# Mutating a minibinder against bacterial S-adenosylmethionine decarboxylase

Target: MPYKRIVIDGVRHYGKHVILTASGCNAALLEKVKIADFCRDMVKRIDMVAFGEPFVERFGDGDEVGISAVQLIQTSAITIHTNDEARDMYLDVFSCKDFEADAVVQAVKDWFAPAGIESQTLLRK

Starting binder: SSRRDERMQIFDRLLKDLPKGVLERALRTVGESFPRHLERHYPGVSDEELERFFRRLFEAVEKEQNR

In silico complex, binder last:
Amino acid sequence: MPYKRIVIDGVRHYGKHVILTASGCNAALLEKVKIADFCRDMVKRIDMVAFGEPFVERFGDGDEVGISAVQLIQTSAITIHTNDEARDMYLDVFSCKDFEADAVVQAVKDWFAPAGIESQTLLRK
Amino acid sequence: SSRRDERMQIFDRLLKDLPKGVLERALRTVGESFPRHLERHYPGVSDEELERFFRRLFEAVEKEQNR
């Protein structure tokens, strides 16, 4: 199965998915330009090649106002959803190419200085 | 059909018209998770807002493919 390129302990996997929640992020989280630049930086940190520019839009109403973003990568994607009032960030990085989950965590810390951060890494057979 | 199922159908309709190929995997990955995440984060969002968001996303993808 050569298309399954992620090998961990002799087991081939189709994909790697990092699911990250950050709370109490700084004011950079409120700016579409900062979210876009974060996406560009993340692509470099995980050693990938972006497909096009980050797609970043304001979304929601009232206490649900936030920013949603998609950065496409050849066989991968980065998605972001935020909440302005809570300063919460929900980040998903899925790739068919291996990458370091710690690089994802560190990028969020560097850009948004969250008060709390939790992540989970899943392997898809 | 539930409200969530209807919202996923909006994404599926828009995705159907895009060219397939290497980009298909990335878009399918988004389609498998993104509608569920939108429902979680913005449960009060209208179907019109969702359709506008995805239409803008797919327009951006088409412009990039034509560069």

The site on S-adenosylmethionine decarboxylase was mostly a β-sheet face, covered by binder helices 2 and 3. Target Phe55, Phe59, Val70 and Leu72 formed a hydrophobic patch, bordered by acidic target Glu57, Asp61 and Glu64. Below, residues belong to the binder unless marked as the target's.

All structures and mutation effects were computed predictions rather than measurements.

## Val22→Leu, Leu27→Tyr, Val30→Phe

Val22, Leu27 and Val30 rested on target Gln74, Leu72 and Val70, respectively. With these mutations, predicted binding got worse. The candidate had no reliable pose, and the larger side chains may have crowded helix 2 off the sheet.

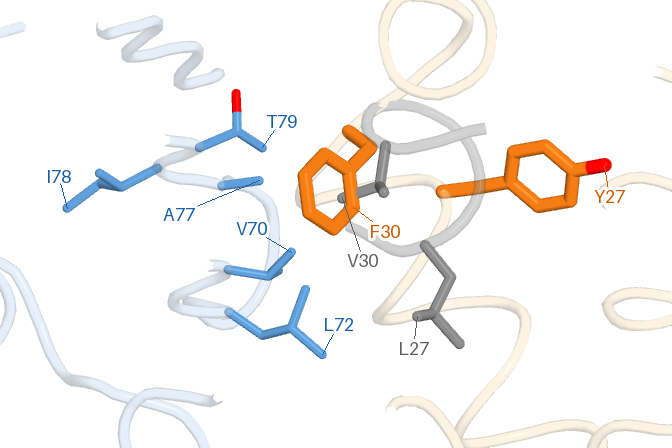
Val30→Phe and Leu27→Tyr overlaid on the parent's pose near target Val70 and Leu72, with old side chains gray, new ones orange and target residues blue. In every panel, a dashed line is a polar contact in that particular model; the description keeps to bonds found in a majority of the models.

## Phe34→Leu, Leu57→Lys

Phe34 touched target Val70, Thr79 and His81, and Leu57 touched target Phe55 and Val70. Carrying both mutations, the binder formed a weaker predicted interaction than the parent. Its placement was uncertain, but burying lysine in a hydrophobic patch was a likely cost.

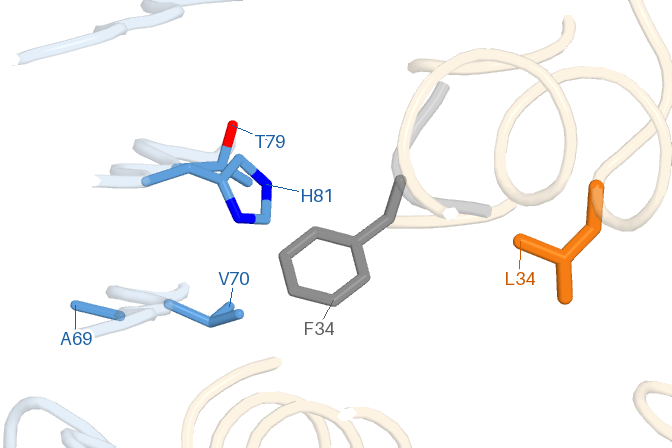
Phe34→Leu overlaid on the parent's pose near target Val70, Thr79 and His81.

## Leu23→Val, Leu38→Phe

Leu23 lay against target Phe51, and Leu38 against target Phe59. Taken together, the mutations appeared binding-neutral in the prediction, and the parent stayed. Both replacements kept their partners, suggesting some tolerance for different hydrophobic shapes.

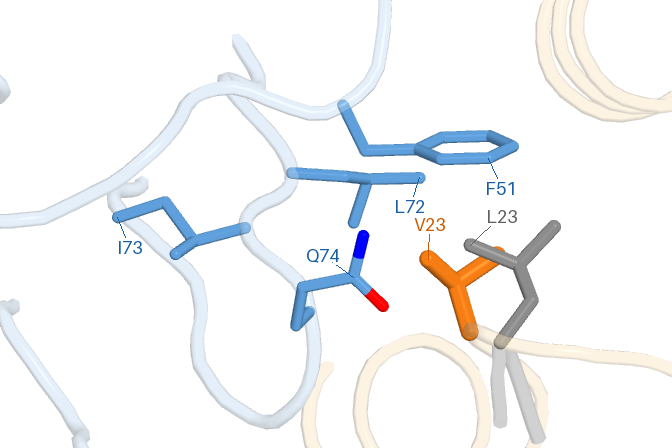
Leu23→Val near target Phe51 and Gln74.

## Phe34→Ser, Leu50→Gly

Phe34 sat over target Val70, Thr79 and His81, while Leu50 had no consistent partner. Following these mutations, the modelled complex was less stable. No clear pose emerged. Serine probably left a cavity, and glycine may have loosened helix 3.

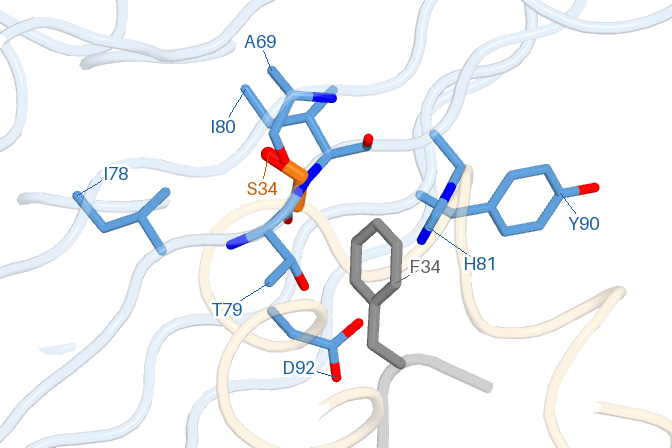
Phe34→Ser overlaid on the parent's pose near target Thr79 and His81.

## Val22→Ser, Tyr42→Ile, Phe53→Tyr, Glu64→Gln

Val22 touched target Gln74, and Tyr42 met target Glu64 and hydrogen-bonded to target Thr82's backbone. Phe53 contacted target Phe55, Glu57, Phe59 and Ser68, while binder Glu64 lay on target Phe51 and Gly52. Predicted binding stayed about where it was, and the parent was kept. Without a dependable pose, contacts could not explain why.

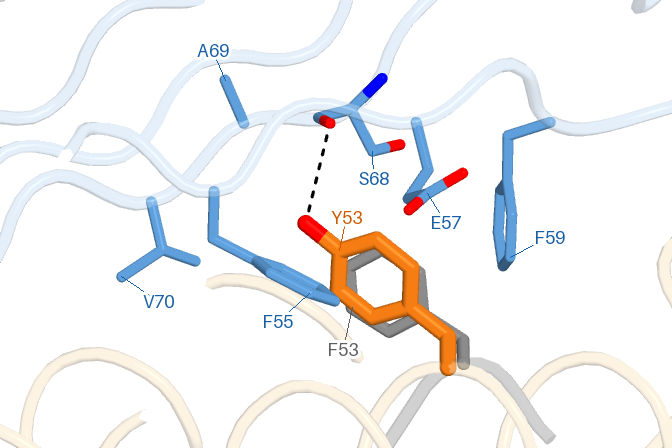
Phe53→Tyr near target Phe55, Glu57 and Phe59.

## Thr29→Asp, Phe34→His, Phe53→Ile, Leu57→Met

Thr29 leaned on target Phe94, and the other three covered the central patch. This candidate's computed interaction was weaker than the parent's. Its geometry was unresolved, though added polarity and the loss of two phenyl rings plausibly eroded the packing.

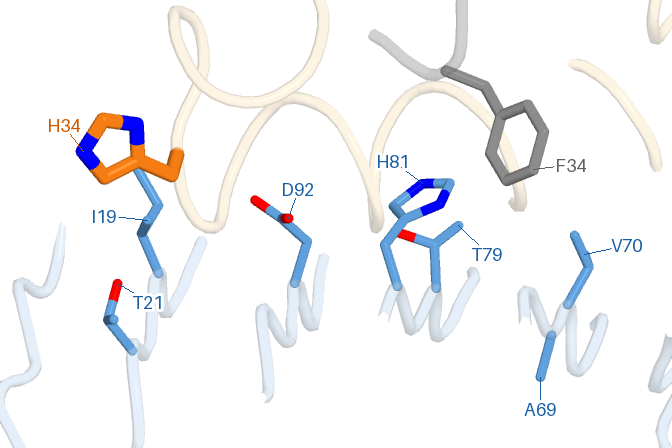
Phe34→His overlaid on the parent's pose near target Val70 and His81.

## His41→Phe, Glu49→Tyr, Leu57→Tyr

His41 touched target Tyr90, Glu49 sat near the like-charged target Asp61, and Leu57 met target Phe55 and Val70. As a set, the mutations appeared to disfavor predicted binding. The new contacts were unclear, but a hydroxyl may have suited position 57's nonpolar surroundings poorly.

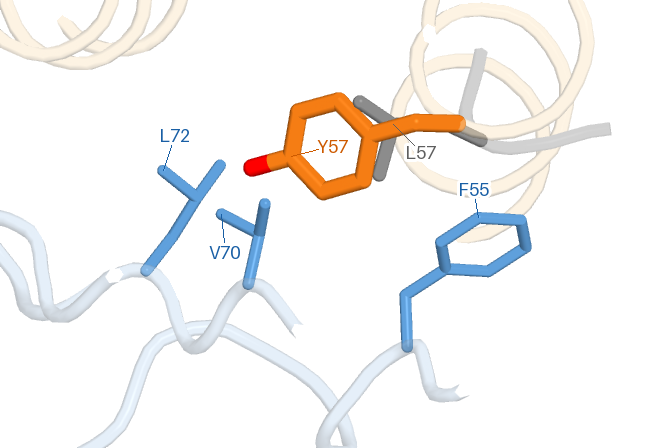
Leu57→Tyr near target Phe55, Val70 and Leu72.

## Val30→Thr, Glu64→His, Gln65→Leu

Val30 contacted target Val70, while binder Glu64 and Gln65 shared target Phe51. After these mutations, the predicted complex was less stable. It had no well-defined pose. One possible cost was threonine's hydroxyl facing a hydrophobic partner.

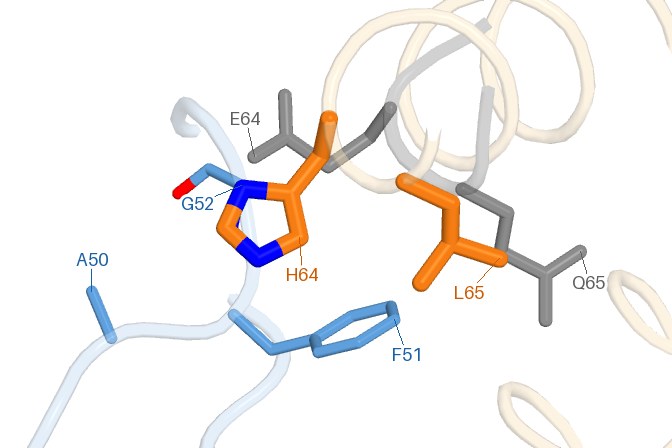
Glu64→His and Gln65→Leu near target Phe51 and Gly52.

## Phe34→Ser, Tyr42→Gly, Val61→Lys, Glu64→Asp

Phe34 covered the sheet, and Tyr42 reached target Glu64 and Thr82. Val61 grazed target Phe51 and Leu72, and binder Glu64 met target Phe51 and Gly52. Here, expected binding got worse. The binder could not be placed reliably, perhaps because losing two rings removed too much packing surface.

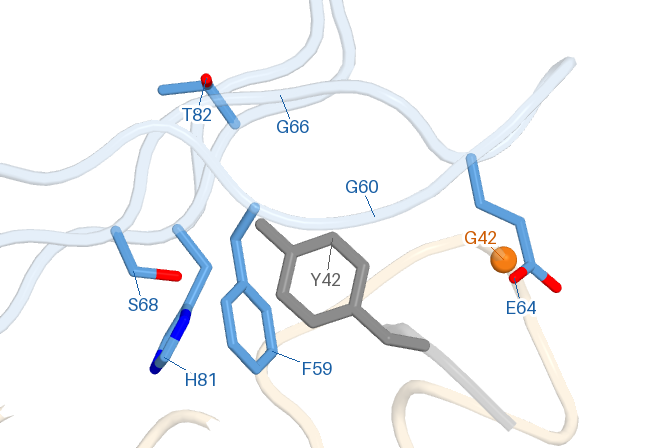
Tyr42→Gly overlaid on the parent's pose near target Glu64 and Thr82.

## Tyr42→Leu, Gln65→Leu

Tyr42, in the loop between the two helices, touched target Glu64 and bonded to target Thr82's backbone. Gln65 lay against target Phe51. Carrying both leucines, the binder formed a stronger predicted interaction and became the new parent.

Leu42 gave up the hydrogen bond but contacted both target Phe59 and target Glu64. Leu65 stayed on target Phe51, and Leu23 gained contact with target Gln74. Leucine probably suited these aromatic partners, although neither mutation was tested alone.

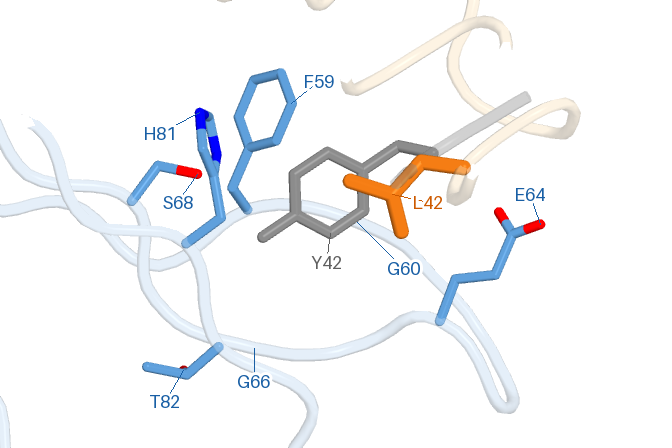
Tyr42→Leu near target Phe59, Glu64 and Thr82.

## Glu49→Leu, Arg56→Val, Glu64→Phe

Glu49 now touched target Phe59 and bonded to target Gly60's backbone. Arg56 lay on target Phe55 and formed a salt bridge with target Glu57, while binder Glu64 met target Phe51 and Gly52. Together, the mutations appeared to strongly disfavor modelled binding. No trustworthy pose remained, but nonpolar side chains could supply neither polar link, a likely penalty.

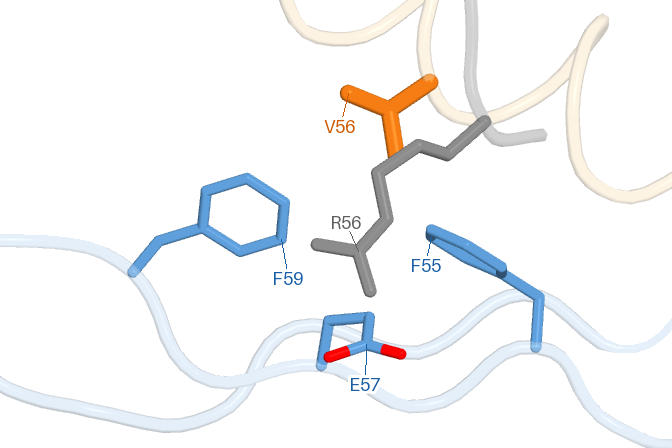
Arg56→Val near target Phe55 and Glu57.

## His37→Tyr, Leu38→Val, Glu64→Tyr, Leu65→Met

His37 contacted target His81 and Tyr90, Leu38 met target Phe59, and binder Glu64 and Leu65 shared target Phe51. Following these mutations, the computed complex was less stable.

Three replacements kept their partners, but Val38 only brushed target Phe59, which Phe34 now reached. Gly44 also lost its backbone hydrogen bond to target Glu64. Either loss may have contributed.

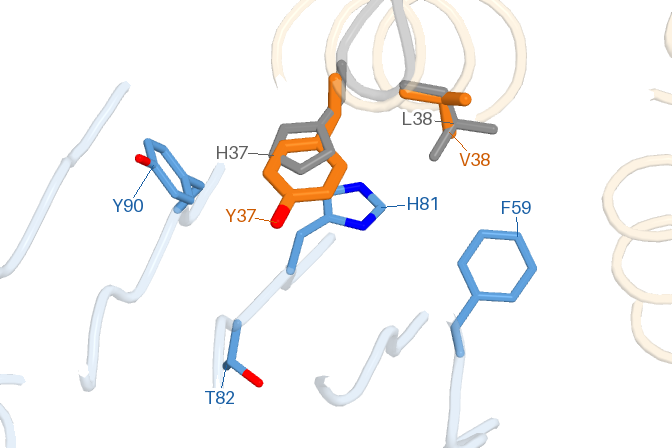
His37→Tyr and Leu38→Val near target Phe59, His81 and Tyr90.

## Thr29→Tyr, Val61→Phe

Thr29 rested on target Phe94, and Val61 skimmed target Phe51 and Leu72. With this pair, predicted binding got much worse. The pose was uncertain, and one or both rings may have lacked room. A light contact need not mean an empty pocket.

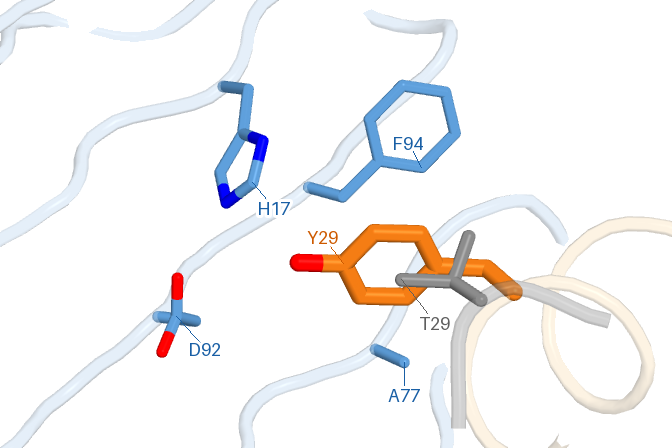
Thr29→Tyr near target His17 and Phe94.

## Val22→Glu, Glu49→Gln, Leu50→Val

Val22 lightly touched target Gln74 and Thr75, Glu49 engaged target Phe59 and Gly60, and Leu50 grazed target Phe59. Carrying these mutations, the binder formed a far stronger predicted interaction and replaced the parent.

Gln49 kept both contacts and added a hydrogen bond to target Asp61. Glu22 and Val50 remained marginal, while Val30 gained contact with target Thr79. Swapping an acid for an amide plausibly turned repulsion into attraction, though that mutation was not isolated.

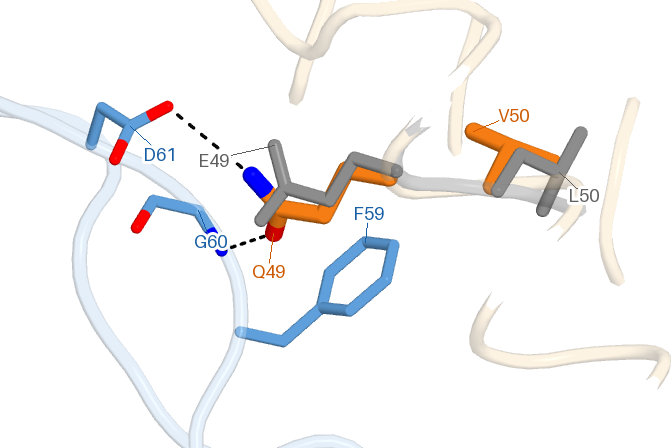
Glu49→Gln and Leu50→Val near target Phe59, Gly60 and Asp61.

## Arg25→Val, Arg56→Glu, Leu57→Tyr

Arg25 spanned target Tyr14, Phe94 and Cys96. Arg56 paired with target Glu57, and Leu57 sat on target Phe55 and Val70. As a group, the mutations appeared to sharply disfavor computed binding.

Val25 retained only target Tyr14, Glu56 faced the like-charged target Glu57, and Gln49 lost its bond to target Gly60. Tyr57 kept its partners and added target Leu72. Charge repulsion and lost packing were the likeliest costs.

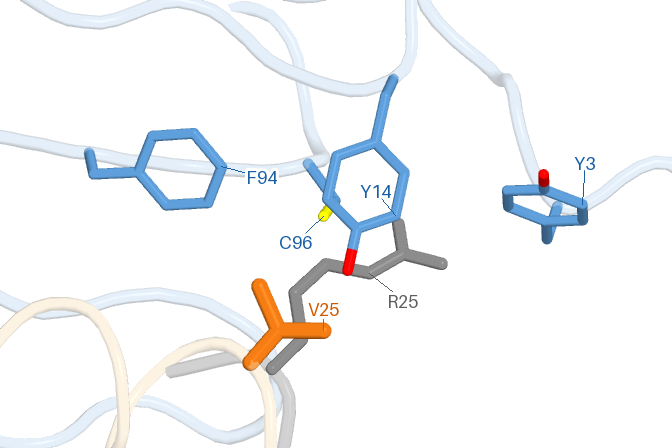
Arg25→Val near target Tyr14, Phe94 and Cys96.

## Glu22→Lys, Thr29→Val, Gly44→Ser, Ala60→His

Glu22 brushed target Gln74, Thr29 met target Phe94, Gly44's backbone bonded to target Glu64, and Ala60 touched target Phe55. Following these mutations, the predicted complex was more stable, and all four were kept.

Ser44 added a second hydrogen bond to target Glu64. His60 contacted target Glu53 and Phe55, and both it and binder Glu64 bonded to target Glu53's backbone. Val29 stayed on target Phe94, and Lys22 remained peripheral. The new bonds may have outweighed Val30 losing target Thr79 and Gln49 losing target Phe59 and Gly60.

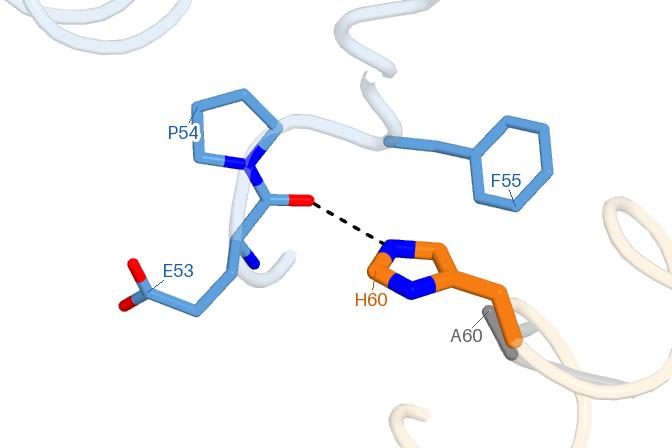
Ala60→His near target Glu53, Pro54 and Phe55.

## The final design and what the target wants

That last candidate was the best overall, with far better predicted binding than the start.

Final binder: SSRRDERMQIFDRLLKDLPKGKLERALRVVGESFPRHLERHLPSVSDEQVERFFRRLFEHVEKELNR

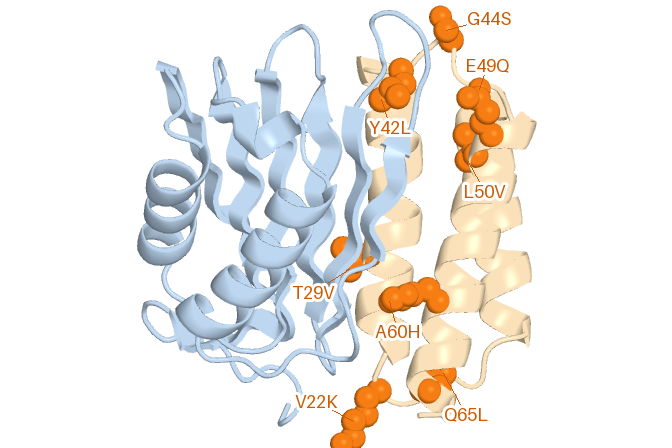
The final complex, with the target pale blue, the binder pale orange and side chains that differ from the start as orange spheres.

The predictions favored a hydrophobic center, with Leu27, Val30, Phe34, Phe53 and Leu57 covering the sheet. Around it, they favored aliphatic side chains against aromatic rings: Leu38 and Leu42 on target Phe59, Leu65 on target Phe51, and compact Val29 on target Phe94, alongside the long Arg25.

At the acidic rim, they favored Arg56 opposite target Glu57, with hydrogen-bond donors at positions 44, 49 and 60 reaching the target's loops.

Candidates generally fared worse when they shrank Phe34, put polar groups at 30 or 57, placed rings at 29, 30 or 61, or removed Arg56. Acids facing the acidic rim also looked unfavorable. Because mutations always came in groups, each single-position preference remained an inference.